A phenylalanine on a β-strand offers its aromatic ring to any binder that approaches this site on [ribosomal protein S18]-alanine N-acetyltransferase from Paracoccaceae. Nearby, another strand presents an edge for backbone hydrogen bonding. All structures and binding outcomes described here come from computation, not measurement.

The target sequence is: MMQPGVHVSAVPGCFAMGRLVLDELEILTVACAVEAQRRGLARQVMLSLFEPSAVLGARSVFLEVAADNVPALGLYKSLEFEQVGRRSGYYQRRDGTKCDALILRKSLT

The starting design, a 73-residue minibinder, is: SLLELLFNIRLYFGGKPIPLSPETKRKMIKLINTPKGRRELRKVLRKVMAGEIKSPKEFLKAFKEAFKRFEKQ

Computed backbone of the complex, before any changes:
Amino acid sequence: MMQPGVHVSAVPGCFAMGRLVLDELEILTVACAVEAQRRGLARQVMLSLFEPSAVLGARSVFLEVAADNVPALGLYKSLEFEQVGRRSGYYQRRDGTKCDALILRKSLT
Amino acid sequence: SLLELLFNIRLYFGGKPIPLSPETKRKMIKLINTPKGRRELRKVLRKVMAGEIKSPKEFLKAFKEAFKRFEKQ
């Protein structure tokens, strides 16, 4: 049985957090300062979550992202995530408008 | 608790795993599972974002300090 748990990967200026449940790694958050992102550190911390999770039995990675989060969508495309779903009006913005969540998936096998 | 035993935590800094004792893992799980503990955790993550944590030792120390602050409240 795969061991559920929370994984945190960090470098100066950037971190990512994921949760491994069964054979899936769910990315909970990615945060990266502009200077660290220009150095590719967001991709680096994400890969540092993927490989150990695969060793522990993860077969896929899932995440939810706001449909208008262009920088994050660019990162996830570069990591070979694919859209597998959409949740209408999932996020509420401070001005009262809503934004869809995209459900993205990456295979680790 | 049983929930705490079922949820593990793993830390990586600079791509390197940080060895954690079972006691340290239990403390970190307690930190994550309460709103007050999550506020203390966010202070650690803000230091990461600011580039103030530069090594695995400093990362682990920051978590241990966050737990100490959590316990005092």

Binder residues 8 to 14 run along that edge, pairing with the backbone of target Val6, Val8 and Ala10. The binder's second helix sets Leu45, Val48 and Met49 against the ring, target Phe15. Each mutant alters the running best, initially this starting design, and is compared with it.

When Asn8Leu/Phe13Tyr is introduced, the predicted complex is much weaker. Binder Leu8 keeps the backbone hydrogen bond to target Val6 and adds packing against target Gln3, while binder Tyr13 covers target Ala10, Val11 and Pro12 as phenylalanine does. These contacts do not explain the loss, and neither substitution can be blamed alone.

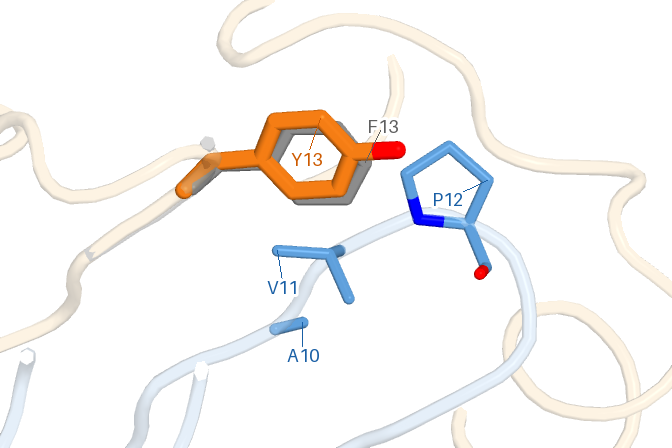
Phe13Tyr beside target Ala10, Val11 and Pro12, with the old side chain gray, the new one orange and target residues blue. In every panel, a dashed line is a polar contact in that particular model; the text goes by what most predictions agree on, which may be fewer bonds.

Modeling suggests that, upon Asn8Gly/Phe13Tyr/Ile53Thr/Phe59Ala, the binder loses much of its affinity. It cannot be placed reliably on the target, so there are no new contacts to read. Glycine may loosen the pairing strand, and alanine removes a ring that rests on target Ala10, but the four effects cannot be separated.

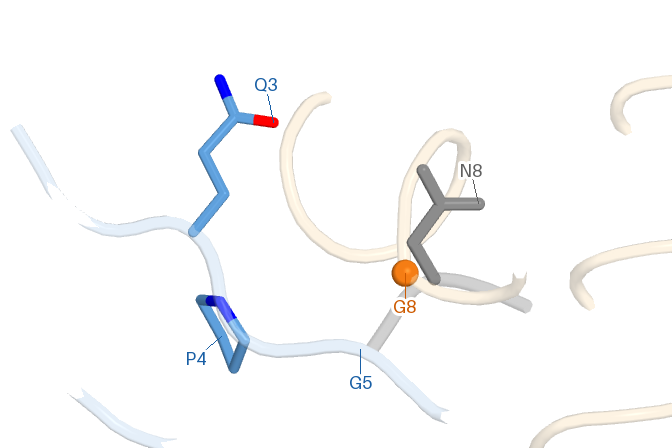
Asn8Gly with target Gln3, Pro4 and Gly5.

In the Leu6Val mutant, predicted recognition of the target is essentially unchanged. The binder's leucine only grazes target Pro4, whereas its valine sits against target Val6. Elsewhere, binder Glu4 gains a salt bridge to target Arg19 and binder Arg10 loses its hydrogen bond to target Gln3. Such changes may cancel, and the substitution is not kept.

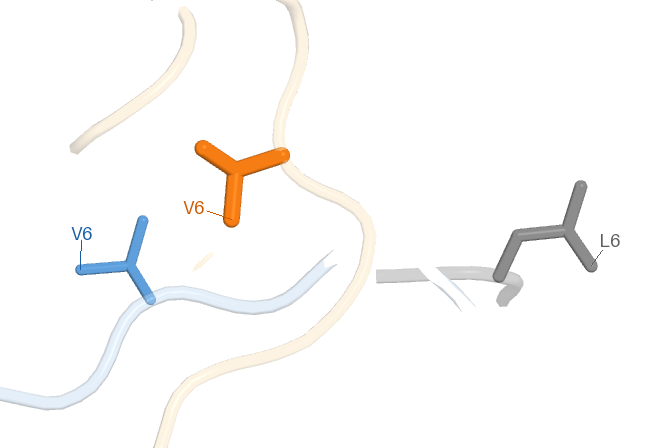
Leu6Val near target Val6, with the old binder superimposed on the new pose.

Met49Ala is predicted to strongly disfavor complex formation. Methionine reaches across target Phe15, Ala31 and Cys32, and with only a methyl group in its place, no dependable binding arrangement emerges. The starting design, still the running best, seems to rely on that nonpolar contact.

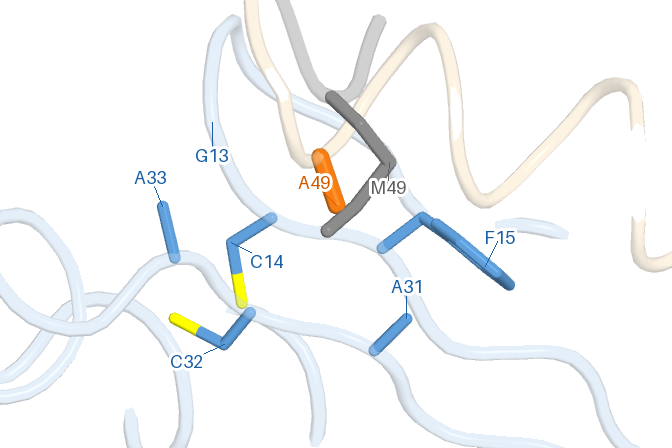
Met49Ala with target Gly13, Cys14, Phe15, Ala31, Cys32 and Ala33.

When Phe13Trp is introduced, the modeled complex is tighter, and this mutant becomes the running best. Tryptophan meets the same target residues, Ala10, Val11 and Pro12, but its larger ring plausibly covers them more fully. The binder's N-terminal loop also engages: its Leu6 settles against target Val6 and Arg19, and its Phe7 forms a backbone hydrogen bond with target Pro4, although binder Arg10 releases target Gln3.

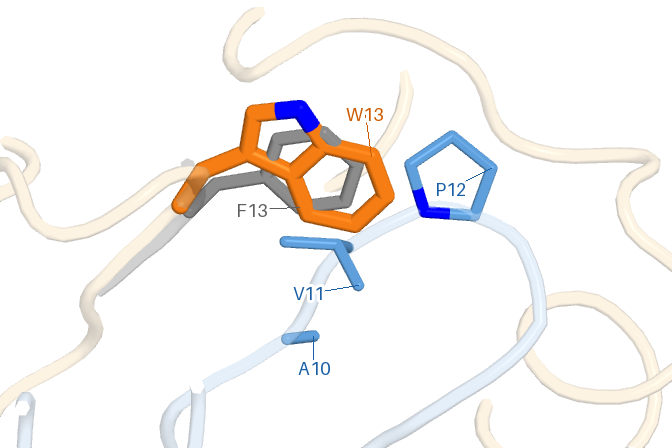
Phe13Trp against target Ala10, Val11 and Pro12.

Modeling suggests that, upon Leu6Ile/Arg42Met/Lys43Ala/Met49Ala, the binder gains affinity, and all four substitutions are carried forward. Binder Ile6 adds target Pro4 and Gly5 to the leucine's contacts. Binder Met42 brushes target Phe15, Met17 and Thr29, where arginine has no lasting contact, and position 43 stays off the interface. Binder Ala49 still touches target Phe15 and Ala31, though not Cys32. Thus a substitution that is very costly alone in the starting design is tolerated here, perhaps because Trp13 or the accompanying changes support the binder elsewhere.

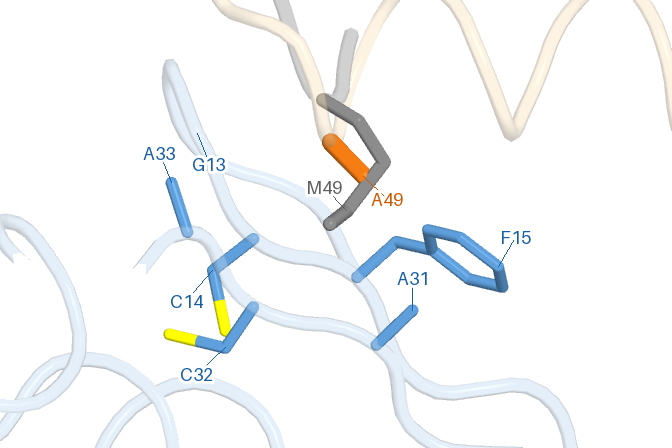
Met49Ala among target Gly13, Cys14, Phe15, Ala31, Cys32 and Ala33.

In the Glu4Lys/Leu45Tyr mutant, predicted recognition is far poorer. Binder Tyr45 extends beyond target Phe15 to Val8 and Met17, but binder Ile6 loses target Pro4 and binder Phe59 loses target Ala10. The bulky ring may shift the binder's seating. Binder Lys4 also brings a positive charge near target Arg19, so repulsion is another candidate cause.

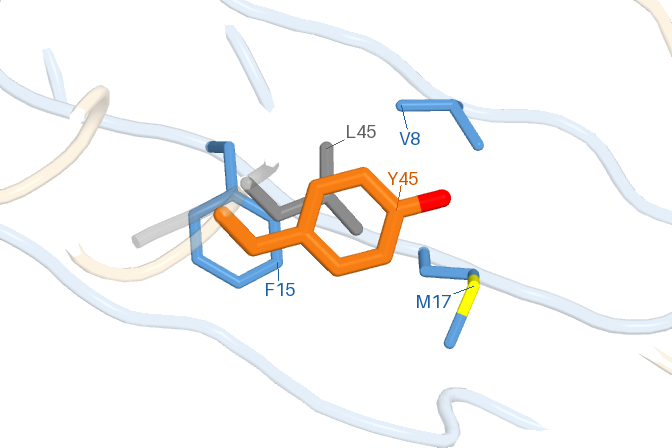
Leu45Tyr with target Val8, Phe15 and Met17.

Leu45Gln is expected to disfavor complex formation by a wide margin. Glutamine keeps contact with target Phe15, reaches target Ala31 and hydrogen-bonds to target Thr29, while binder Ala49 slips off the ring and binder Ile6 again leaves target Pro4. Burying an amide probably costs more in lost hydration than the new bond repays. Notice that both replacements for binder Leu45 bring a polar group into a largely nonpolar patch.

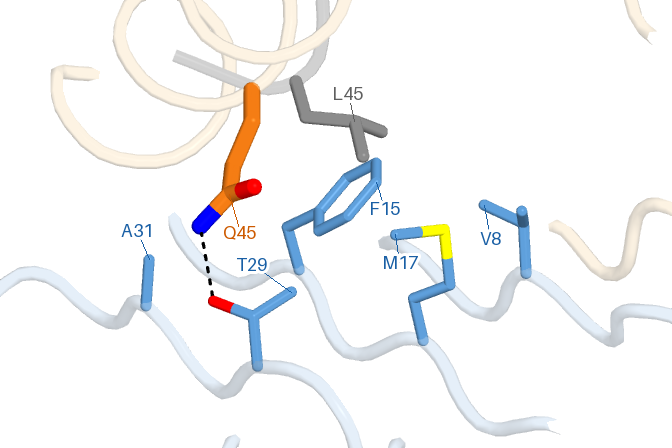
Leu45Gln with target Val8, Phe15, Met17, Thr29 and Ala31.

When Leu5Lys/Arg10Ser is introduced, the computed complex is about as tight as before, and the running best stands. Binder position 5 only skims target Pro4 with either side chain. Binder Ser10 gives up arginine's packing against target Leu56 but keeps the backbone bonds to target Val6 and Val8, suggesting that the main chain does most of the work here.

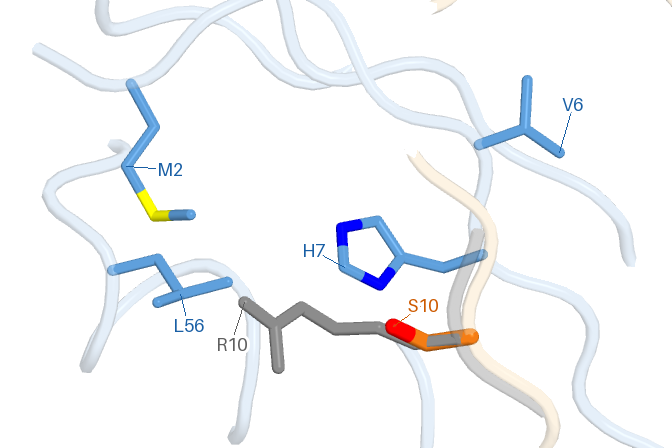
Arg10Ser with target Met2, Val6, His7 and Leu56.

Modeling suggests that, upon Phe59Tyr, the binder loses affinity. Either ring lies against target Ala10, and binder Leu45 even gains contact with target Val8, so the contacts offer no clear cause. The added hydroxyl may be partly buried without a partner.

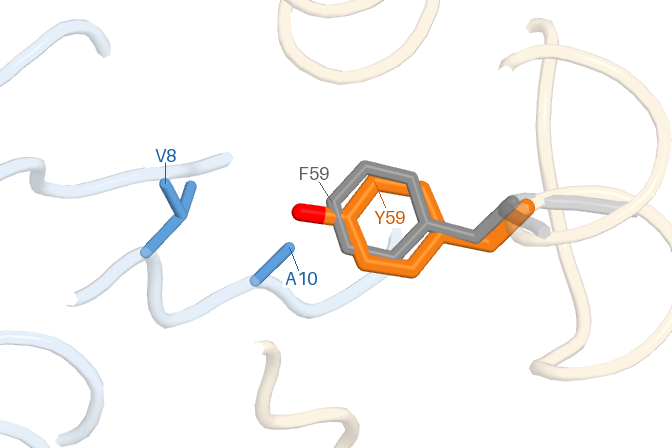
Phe59Tyr beside target Val8 and Ala10.

In the Ile6Leu mutant, predicted recognition is intact but no better, so isoleucine stays. Both isomers contact target Pro4, Gly5, Val6 and Arg19, and binder Asn8 regains a backbone bond to target Pro4. This reversal suggests that Leu6Ile is not the main source of the earlier four-substitution gain.

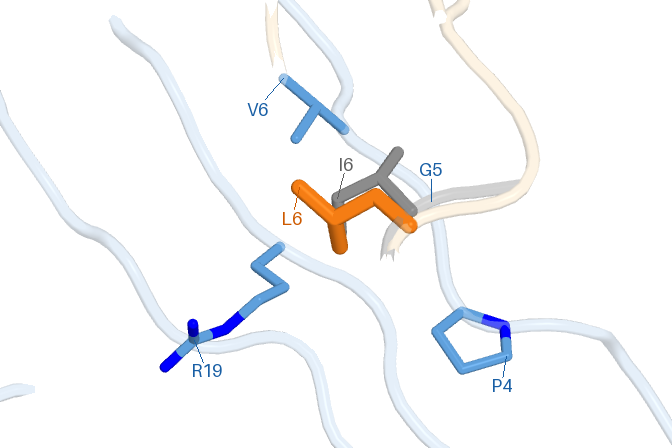
Ile6Leu with target Pro4, Gly5, Val6 and Arg19.

Leu2Val/Ile6Lys/Phe7Gln/Trp13Tyr is predicted to disfavor complex formation. None of the three new loop residues holds on to the target, so the packing of binder Ile6 and Phe7 around target Pro4 disappears. Binder Tyr13 retains target Ala10, Val11 and Pro12. Lysine and glutamine probably prefer water to this surface, though the loss of tryptophan may contribute too.

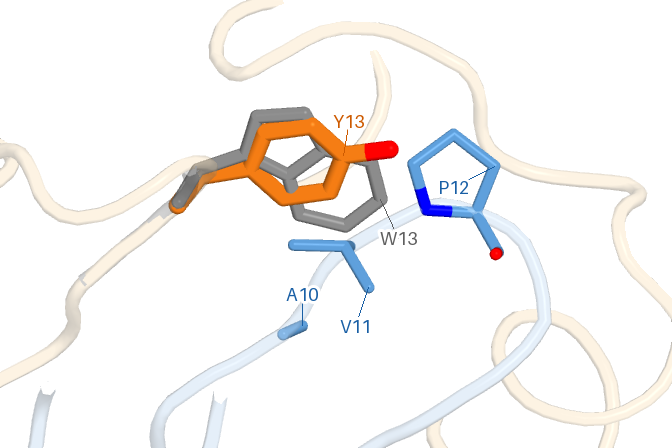
Trp13Tyr against target Ala10, Val11 and Pro12.

When Leu5Lys/Ile29Val is introduced, the predicted complex is tighter, and both substitutions join the running best. Binder Lys5 remains at the fringe of target Pro4, and neither residue at binder position 29 makes lasting target contact. Binder Met42 settles on target Phe15 and binder Lys54 on target Pro12, while binder Phe59 leaves target Ala10. The same shifts accompany the neutral Leu5Lys/Arg10Ser, so they alone do not explain the gain. Val29 may adjust the binder's own packing, or Ser10 may mask a benefit of Lys5 in that earlier mutant.

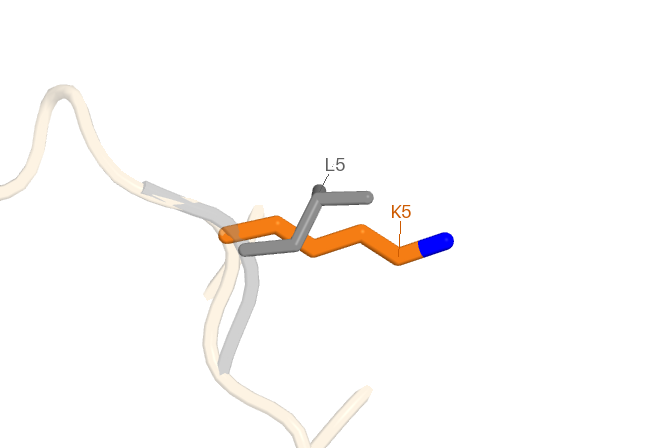
Leu5Lys, with no target residue close enough to be drawn.

Modeling suggests that, upon Leu2Ile, the binder retains about the same affinity, and leucine stays. Leucine lies against target Arg19 and Leu28, whereas isoleucine merely brushes the arginine. That packing therefore appears to contribute little.

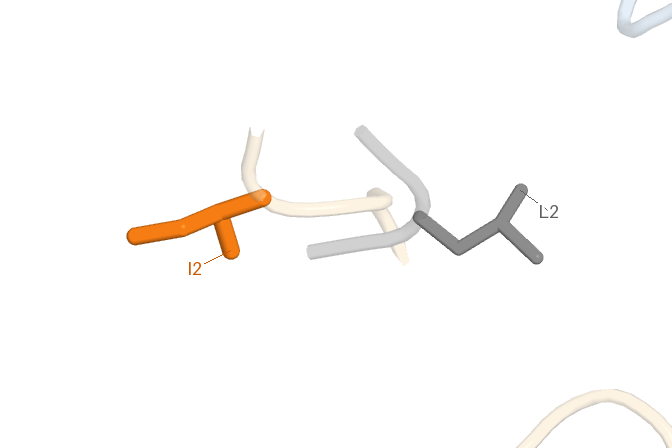
Leu2Ile, with the old binder superimposed on the new pose and no target residue near enough to show.

In the Ser1Arg/Ile6Leu mutant, computed recognition is much poorer. The backbone hydrogen bond from binder position 1 to target Arg19 vanishes, binder Leu6 keeps only a glancing contact with target Pro4, and binder Phe7 lets go of target Gln3 and Pro4. Since Ile6Leu alone is neutral in the previous running best, suspicion falls on the new arginine, which target Arg19 may repel, peeling the loop away.

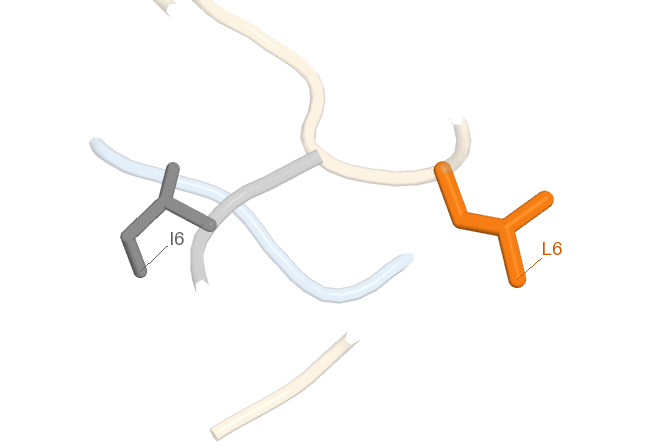
Ile6Leu, with the old binder overlaid on the new pose and no target residue within drawing range.

Leu2Phe/Ile9Pro/Leu11Ala/Tyr12Leu is expected to strongly disfavor complex formation, and no trustworthy placement is found. In the running best, binder Ile9 contacts target Val6, binder Leu11 contacts target Val8, and binder Tyr12 spans target His7, Ser9 and Pro52. Proline lacks an amide hydrogen and fits strands poorly, while the smaller residues at 11 and 12 offer less packing surface. Together they probably undermine the strand pairing, though no single cause is isolated.

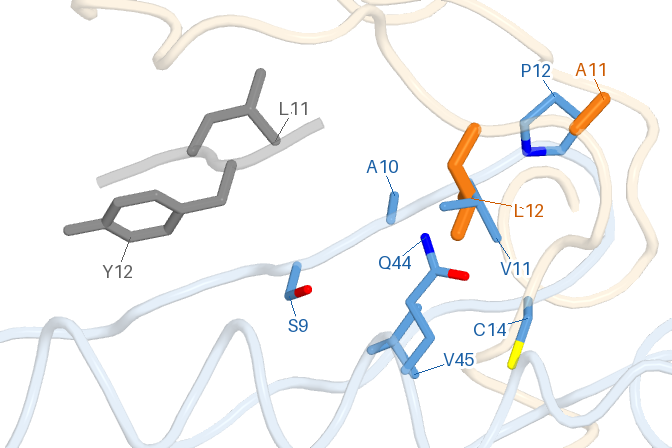
Tyr12Leu and Leu11Ala, with the mutant laid onto the earlier design's pose beside target Ser9, Ala10, Val11, Pro12, Cys14, Gln44 and Val45.

The best design overall carries Leu5Lys/Leu6Ile/Phe13Trp/Ile29Val/Arg42Met/Lys43Ala/Met49Ala. It is predicted to bind far better than the starting design, and its interface is modeled with confidence.

Its sequence is: SLLEKIFNIRLYWGGKPIPLSPETKRKMVKLINTPKGRRELMAVLRKVAAGEIKSPKEFLKAFKEAFKRFEKQ

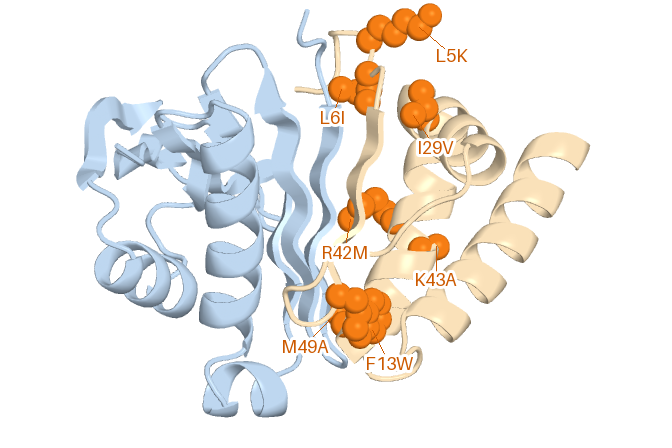
The final complex, with the target pale blue, the binder pale orange and side chains that differ from the start as orange spheres.

The predictions favor a binder whose residues 8 to 14 pair with the backbone of target Val6, Val8 and Ala10. Along that binder strand, they favor keeping nonpolar side chains at 9 and 11 and an aromatic one at 12, while position 10 appears tolerant. Tryptophan at binder position 13, over target Ala10 to Pro12, is the only substitution that improves predicted binding when tested alone. In the binder's N-terminal loop, isoleucine or leucine at 6 and phenylalanine at 7 suit the surface around target Pro4. Against target Phe15, the preferred arrangement is nonpolar, with binder Leu45 flanked by Met42 and Ala49, although alanine suffices only in the company of other changes.

The predictions argue against glutamine at binder position 45 and tyrosine at 59. With less certainty, because these occur only in combinations, they also discourage tyrosine at 13 or 45, glycine or proline in the pairing strand, polar residues at 6 and 7, and positive charge at binder positions 1 and 4, near target Arg19.